Mutational analysis of a nanobody against a YXWGXW repeat-containing protein

The target is a YXWGXW repeat-containing protein from a Verrucomicrobiota bacterium, and the sequence used may be a single domain of it. The site combines a proline-rich loop with strands bearing aromatic and charged side chains.

Target sequence: MLATLAASFFALTITPGRAQVFVRVAPPAPIVEPGPPRPPGPGYVWVAGHWHWNGYRWVWRHGHYVLRPRGRGEWVPAHYDRRPGGWVYVPGHWR

Starting nanobody (VHH): DVQLVESGGGLVQPGGSLRLSCAASESLSGFGAMAWYRQGPGEQRELVAVIDSGGRTGYADSVKGRFTISRDNAKNMVYLLMSNLRPEDTAVYYCNRYGGEPWGQGTQVTVSS

This is the structural model for those sequences.
């Protein structure tokens, strides 16, 4: 019997209609990358490296710049909130 | 907006210790990871330490074994305990939501031989 497949199946549970994702597999420890390079131009916001859940596994996304959309003020970085039985992953977004 | 206020910097001799504090205007339980950065004279801002919402930590190689990041979500505080300080640690230190905006004024640490 494939108990590991059952555990993997639970790791793919997604809450419909929300910007956040429930994941039973803990994200790995954070990696410390070098500080941000010079921005490409005005209006760019540094997005620090972080673990991203791609639907199947955690993958490291390296630090990079994104251009601030017109009419948006604040970048909210990706984060992970511990919950009973797993983690809630909230991807980075503008508010 | 979230406000982050750094404090605890100062002048110390090499080998000394300091504890930096970061007070948040909002509850840290919704922030996820928190970090300390530093910027030395004429240098780029660099990530020094990170602590995620689960309490796991990461450190730059230059400070590993000497610095300890911690957080107290109940008090909305993040700390950086710095020991065995070196002149190379001289910088303005910033607390931040791991790569987020805005940045505070920072707190100056000067290690003078």
């Amino acid at each position: 019997m494939l108990a590991t497949l059952a555990a993997s199946f639970f790791a793919l549970t997604i809450t419909p209609g929300r910007a956040q994702v429930f994941v039973r597999v803990a994200p790995p420890a954070p990696i410390v990358e070098p500080g941000p390079p010079r921005p490409p131009g005005p209006g760019y916001v540094w997005v620090a490296g972080h673990w991203h859940w791609n639907g199947y596994r955690w993958v490291w996304r390296h630090g990079h710049y994104v251009l601030r959309p017109r009419g948006r003020g604040e970048w909210v970085p990706a984060h992970y909130d511990r919950r009973p039985g797993g983690w809630v992953y909230v991807p980075g977004h503008w508010r | 907006d979230v406000q982050l206020v750094e404090s605890g910097g100062g002048l110390v001799q090499p080998g000394g210790s300091l504890r930096l504090s970061c007070a948040a205007s909002e509850s840290l339980s919704g922030f996820g990871a928190m970090a300390w950065y530093r910027q030395g004279p004429g240098e780029q801002r660099e990530l020094v330490a990170v602590i995620d919402s689960g309490g796991r930590t990461g450190y730059a190689d230059s400070v590993k074994g000497r610095f300890t990041i911690s957080r107290d979500n109940a008090k909305n505080m993040v700390y950086l305990l710095m020991s065995n300080l070196r002149p190379e640690d001289t910088a303005v230190y910033y607390c931040n939501r791991y790569g987020g905006e805005p940045w505070g004024q920072g707190t100056q640490v000067t290690v003078s031989s």

All structures are computed, and every statement about binding rests on a predicted score for the interface, not on measurement. Numbering is sequential along each chain, and residues belong to the nanobody unless marked as the target's.

At the start, framework L47 lies against target V32, while V50 and R56 of CDR2 meet target P30 and P27, respectively. In CDR3, Y98 covers target A48 and G49, and E101 forms a salt bridge with target R68. Each design is made from and compared with the parent sequence, the best one so far. Mutations are carried forward only where stated.

1. G30S+G54D+G99D+G100P is inferior to the starting sequence by the score. The original glycines, spread over the three CDRs, make only glancing contacts: G30 with target H79, G54 with target W87, and G99 and G100 around target P77. The mutant cannot be placed reliably on the target. Lost loop flexibility may be responsible, but no single mutation can be blamed.

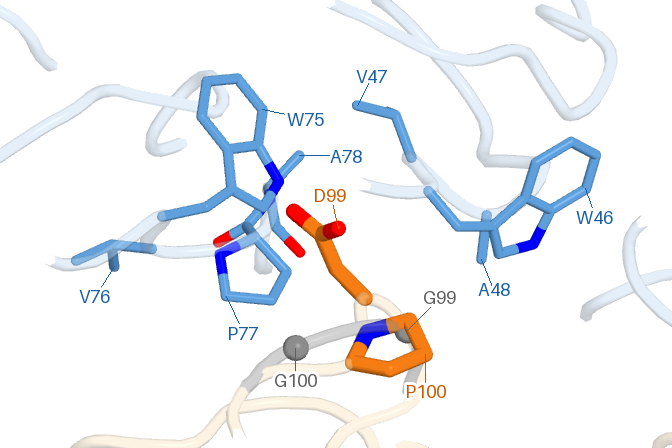
G99D+G100P laid onto the parent pose near target W46, A48 and P77, with old side chains gray, new ones orange and target residues blue. Dashes in these pictures mark polar contacts in a single prediction; the text counts only contacts that most of the models share.

2. S53I is predicted to be harmless. In CDR2, the serine's hydrogen bond to the backbone of target Y80 gives way to isoleucine packing against target W87, and E101 gains a main-chain hydrogen bond with target W75. The gains and the loss appear to cancel.

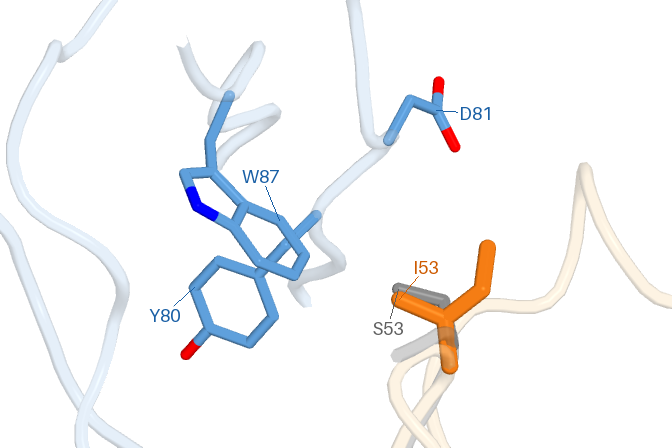
S53I beside target Y80, D81 and W87.

3. With Y98F, predicted binding is about the same. Removing the hydroxyl from this CDR3 residue eliminates hydrogen bonds to the backbone of target I31 and G49, but the ring still rests on target A48 and G49. This suggests that the ring matters more than its polar tip.

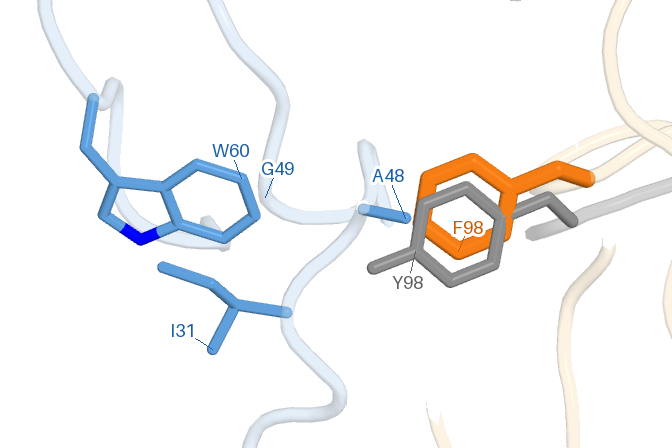
Y98F among target I31, A48, G49 and W60.

4. The predicted effect of G30S is neutral. The CDR1 glycine only grazes target H79, and serine finds no lasting contact. This mutation alone therefore does not reproduce the loss in design 1.

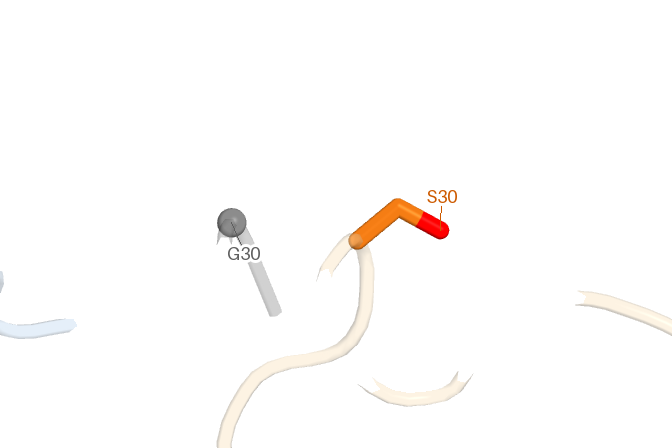
G30S, with no target residue close enough to be drawn.

5. G32S+Y59L is level with the parent sequence by the score. Position 32 in CDR1 loses a faint contact with target H79, while position 59 in CDR2 stays at the edge of target V32. R56 gains packing against target W87, with no evident net benefit.

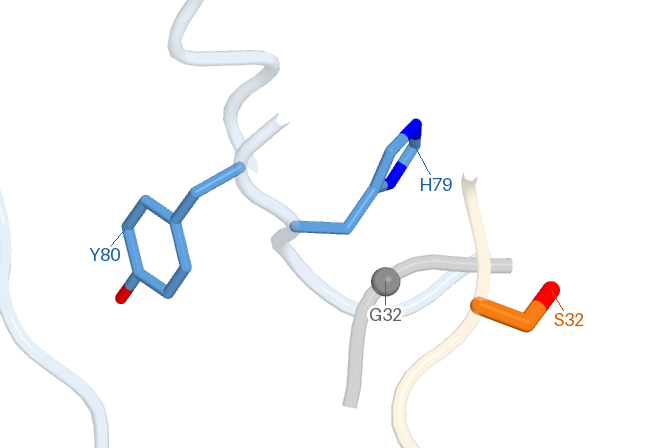
G32S near target H79 and Y80.

6. G32Y+R56Y is predicted to be harmful. In the parent sequence, G32 skims target H79, and R56 both lies against target P27 and hydrogen-bonds to its backbone. No dependable arrangement emerges for the mutant, so crowding at position 32 and loss of the arginine contacts are only possible explanations.

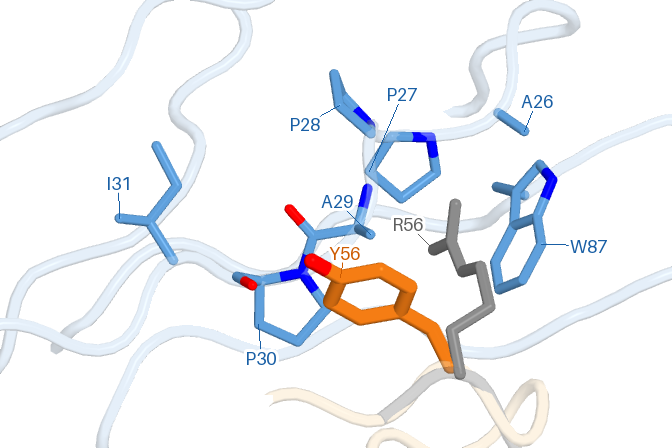
R56Y laid onto the parent pose near target P27, A29, P30 and W87.

7. For A33L+Y98F, predicted binding is much stronger. In CDR1, A33 has no stable contact, whereas leucine reaches the ring of target Y80. The nanobody shifts, and F98, lacking the tyrosine's hydrogen bonds, sits against target A48 and H50. E101 gains packing and backbone hydrogen bonds with target W75, while S53 loses its bond to target Y80. Since Y98F alone is neutral, the hydrophobic contact of L33 probably drives the gain, although the two may cooperate. This design becomes the parent sequence.

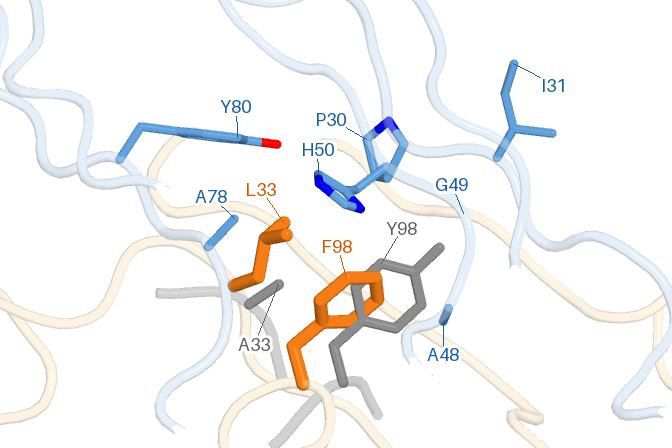
A33L+Y98F with target A48, G49, H50 and Y80.

8. G100S is predicted to be helpful. The CDR3 glycine only brushes target W75 and P77. Serine fits against target P77, and the backbone of neighbouring E101 gains a hydrogen bond to target R95. A small side chain plausibly fills spare room and settles the loop. The mutation is carried forward.

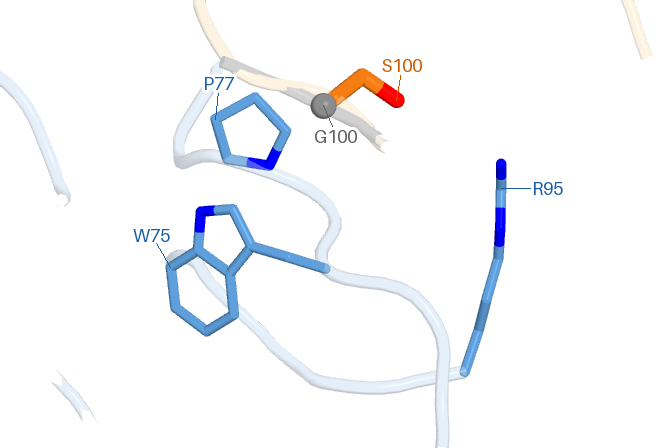
G100S beside target W75, P77 and R95.

9. G30Y+F31Y+G54D+Y59L is superior by the score. Position 30 goes from a marginal contact with target D81 to a main-chain hydrogen bond with target R82. In CDR2, D54 forms a salt bridge with that same arginine, where glycine has no persistent partner. Positions 31 and 59 remain peripheral, near target D81 and V32. Engaging target R82 from two loops is the likely benefit, though no mutation is isolated. All four enter the parent sequence.

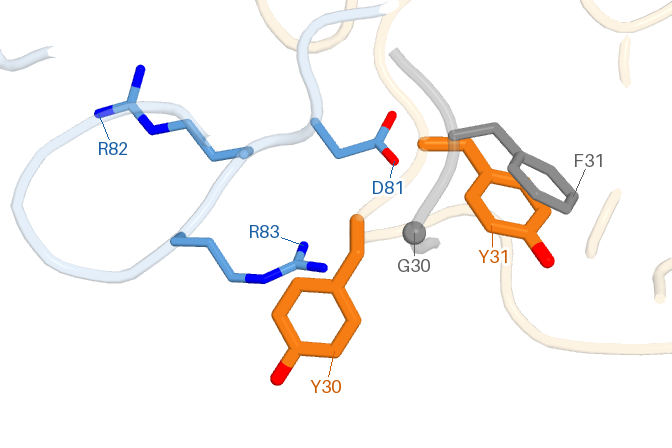
G30Y+F31Y next to target D81, R82 and R83.

10. Y30S+Y31I+L59Y+F98Y has a neutral predicted effect. S30 preserves the main-chain bond to target R82, which therefore does not require tyrosine, and positions 31 and 59 still make only light contact. Y98 trades packing against target H50 for a hydrogen bond to the backbone of target G49, while G32 gains a main-chain bond with target Y80.

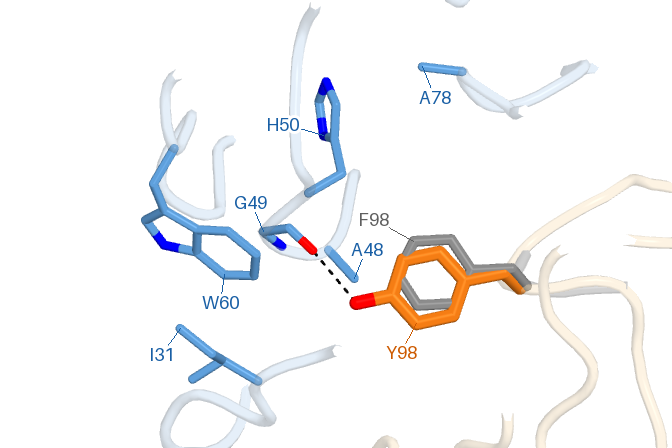
F98Y among target I31, A48, G49 and H50.

11. The predicted effect of S53R+D54E+F98Y+E101Q is strongly negative. E101 pairs with target R68, lies against target E74 and W75, and hydrogen-bonds with target W75 and R95. Q101 holds none of these contacts. The nanobody shifts, the ring at 98 loosens, and Y30 and framework Q44 lose contacts. E54 retains the salt bridge to target R82, which R53 only grazes. Losing the charge at 101 is a plausible cause, though the other mutations may contribute.

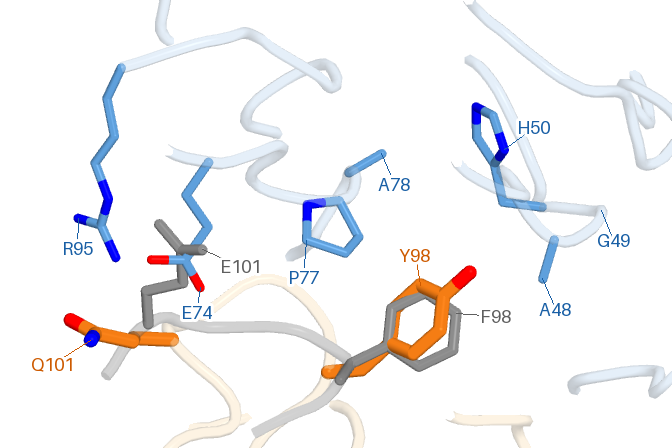
F98Y+E101Q, with the parent nanobody laid onto the new pose, near target A48, H50, E74 and R95.

12. By the score, Y30S+L33N+L59Y+F98Y is far inferior. The complex cannot be modelled with confidence. All the mutations except L33N are tolerated together in design 10, so suspicion falls on replacing the leucine that meets target Y80 with a polar amide. The comparison is imperfect, because design 10 also carries Y31I.

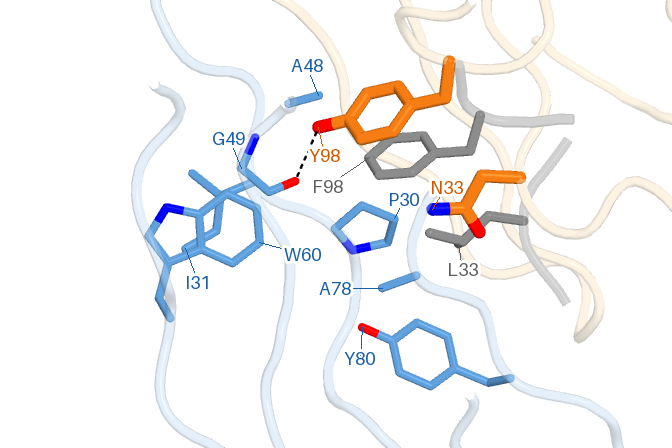
L33N+F98Y with target P30, A48, G49 and Y80.

13. D52E+L59F+F98M+S100D makes predicted binding much weaker. Besides peripheral L59, it alters close fits in CDR2 and CDR3: D52 against target P30, F98 against target A48 and H50, and S100 against target P77. The mutant's placement is uncertain. A longer acid, a missing flat ring or a charge beside proline could each disturb the fit.

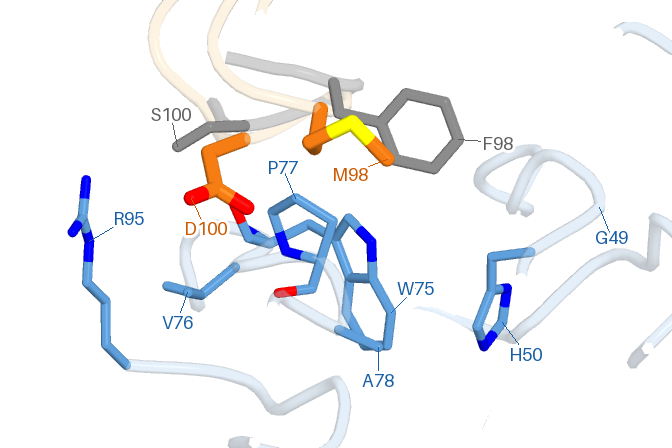
F98M+S100D laid onto the parent pose near target H50, W75, P77 and R95.

14. Y30R+S53N+T57V+G99F is predicted to be very harmful. Light contacts become closer ones for N53, against target R82, and F99, against target A48 and P77, while V57 in CDR2 stays marginal. However, R30 loses the main-chain bond to target R82, F98 leaves target A48, and framework D1 and Q44 lose bonds to target R95 and P37, respectively. Bulk at 99 may displace its neighbours, and R30 may be repelled by target R82.

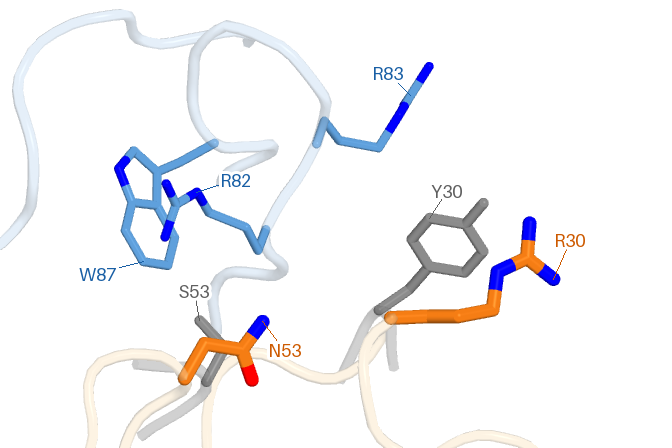
Y30R+S53N beside target R82, R83 and W87.

15. Y31H+L59V+G99I+P102N has a large negative predicted effect. I99 presses against target P77 and H79, where glycine makes little contact, and N102 in CDR3 loses the proline's slight contact with target E74 and R95. Positions 31 and 59 stay peripheral. Elsewhere, D1, Y30 and Q44 lose interactions with target R95, R82 and P36, respectively. As in design 14, local packing at 99 may come at the expense of the wider interface.

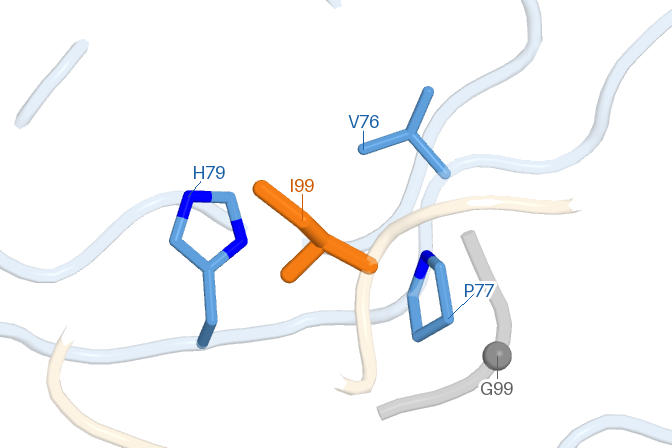
G99I, with the parent nanobody laid onto the new pose, near target V76, P77 and H79.

16. With R56F+R97F, predicted binding is far weaker. In the parent sequence, R56 hydrogen-bonds to the backbone of target P27 and rests on target A29, while R97 in CDR3 forms a salt bridge with target D81. Phenylalanine side chains can supply neither polar interaction, which may explain why no reliable complex is obtained.

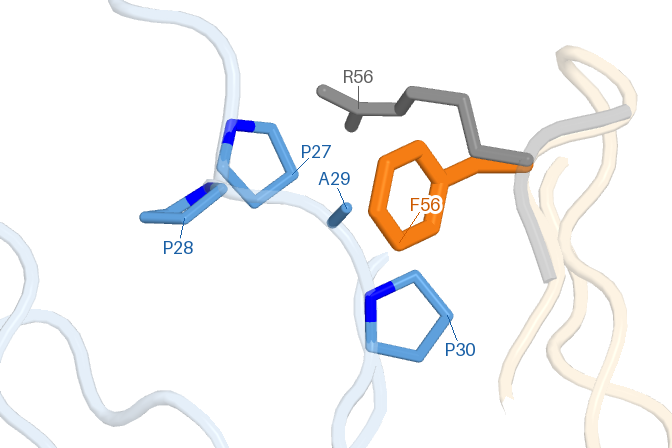
R56F laid onto the parent pose along target P27, P28, A29 and P30.

17. S29T is predicted to be harmless. Serine and threonine at this CDR1 position both scarcely reach target R82, so the added methyl group appears to have little to act on.

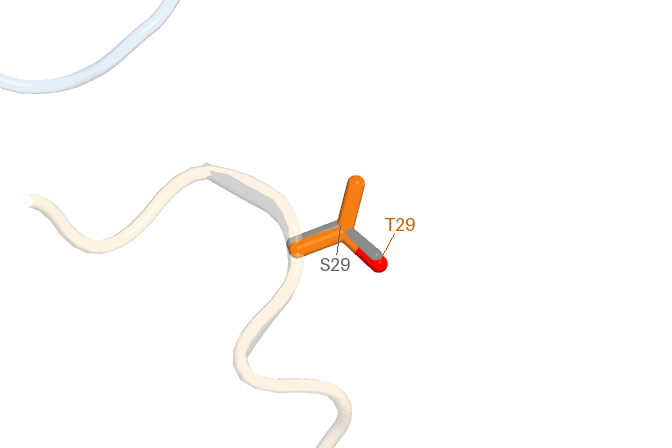
S29T, with no target residue near enough to be shown.

18. Y30W+L59Y leaves predicted binding essentially unchanged. W30 keeps the main-chain bond to target R82, and Y59, like leucine, only skims target V32. The result again suggests that position 30 contributes through its backbone.

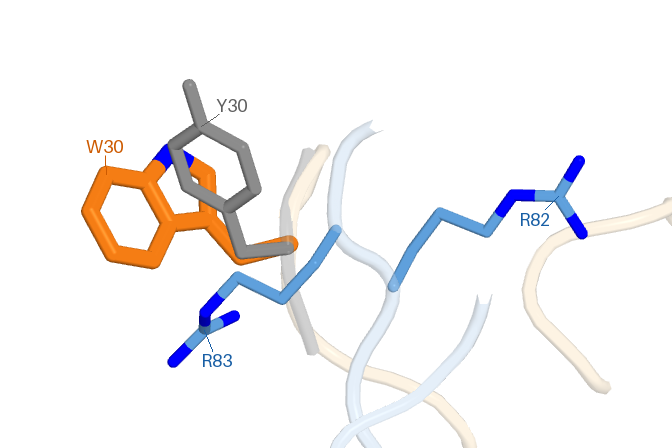
Y30W next to target R82 and R83.

19. L59Y+F98Y is inferior by the score. Position 59 keeps its faint contact with target V32. Y98 gains a hydrogen bond to the backbone of target G49 but gives up packing against target H50, and Q44 loses its packing against target P36. Design 18 tolerates L59Y, which points toward F98Y. Yet design 10 tolerates both, so the cost seems to depend on context, and the contacts do not fully explain it.

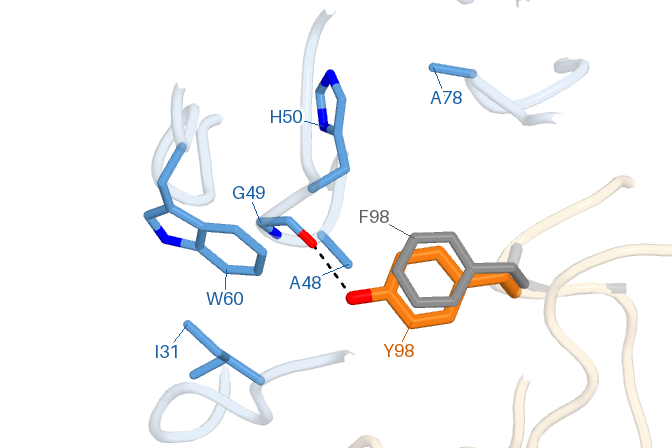
F98Y with target A48, G49, H50 and W60.

The best design overall is design 9, which carries G30Y+F31Y+A33L+G54D+Y59L+Y98F+G100S relative to the start. It is far superior to the starting nanobody by the score, and its interface is predicted with confidence.

Final sequence: DVQLVESGGGLVQPGGSLRLSCAASESLSYYGLMAWYRQGPGEQRELVAVIDSDGRTGLADSVKGRFTISRDNAKNMVYLLMSNLRPEDTAVYYCNRFGSEPWGQGTQVTVSS

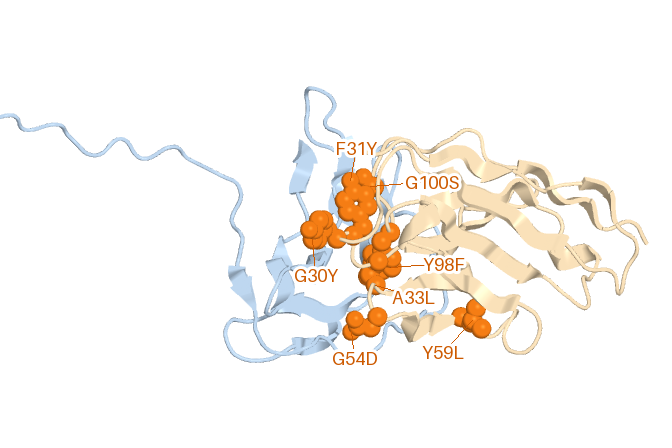
The whole final complex, with the target pale blue, the nanobody pale orange and side chains that differ from the start as orange spheres.

For this target, the predictions favor hydrophobic packing from leucine at 33 against target Y80 and an aromatic ring at 98, preferably phenylalanine, against target A48 and H50. A small serine at 100 suits target P77. Along the target's proline-rich loop, Q44, L47, V50, D52 and R56 supply further packing, with Q44 and R56 also hydrogen-bonding to its backbone.

Around these contacts, the predictions favor complementary charges: D54 with target R82, R97 with target D81, D1 with target R95, and E101 with target R68, the last glutamate also engaging target W75. Position 30 bonds to target R82 through its main chain and does so with tyrosine, serine or tryptophan. Positions 29, 31 and 59 make little contact and accept some variation.

The predictions disfavor designs that put a polar residue at 33, neutralize E101, remove the ring at 98, replace G99 with a larger residue, or exchange the arginines at 56 and 97 for aromatics. Each of these cautions is inferred from designs with several mutations. In general, a new contact is favored when it leaves most of the existing interface in place.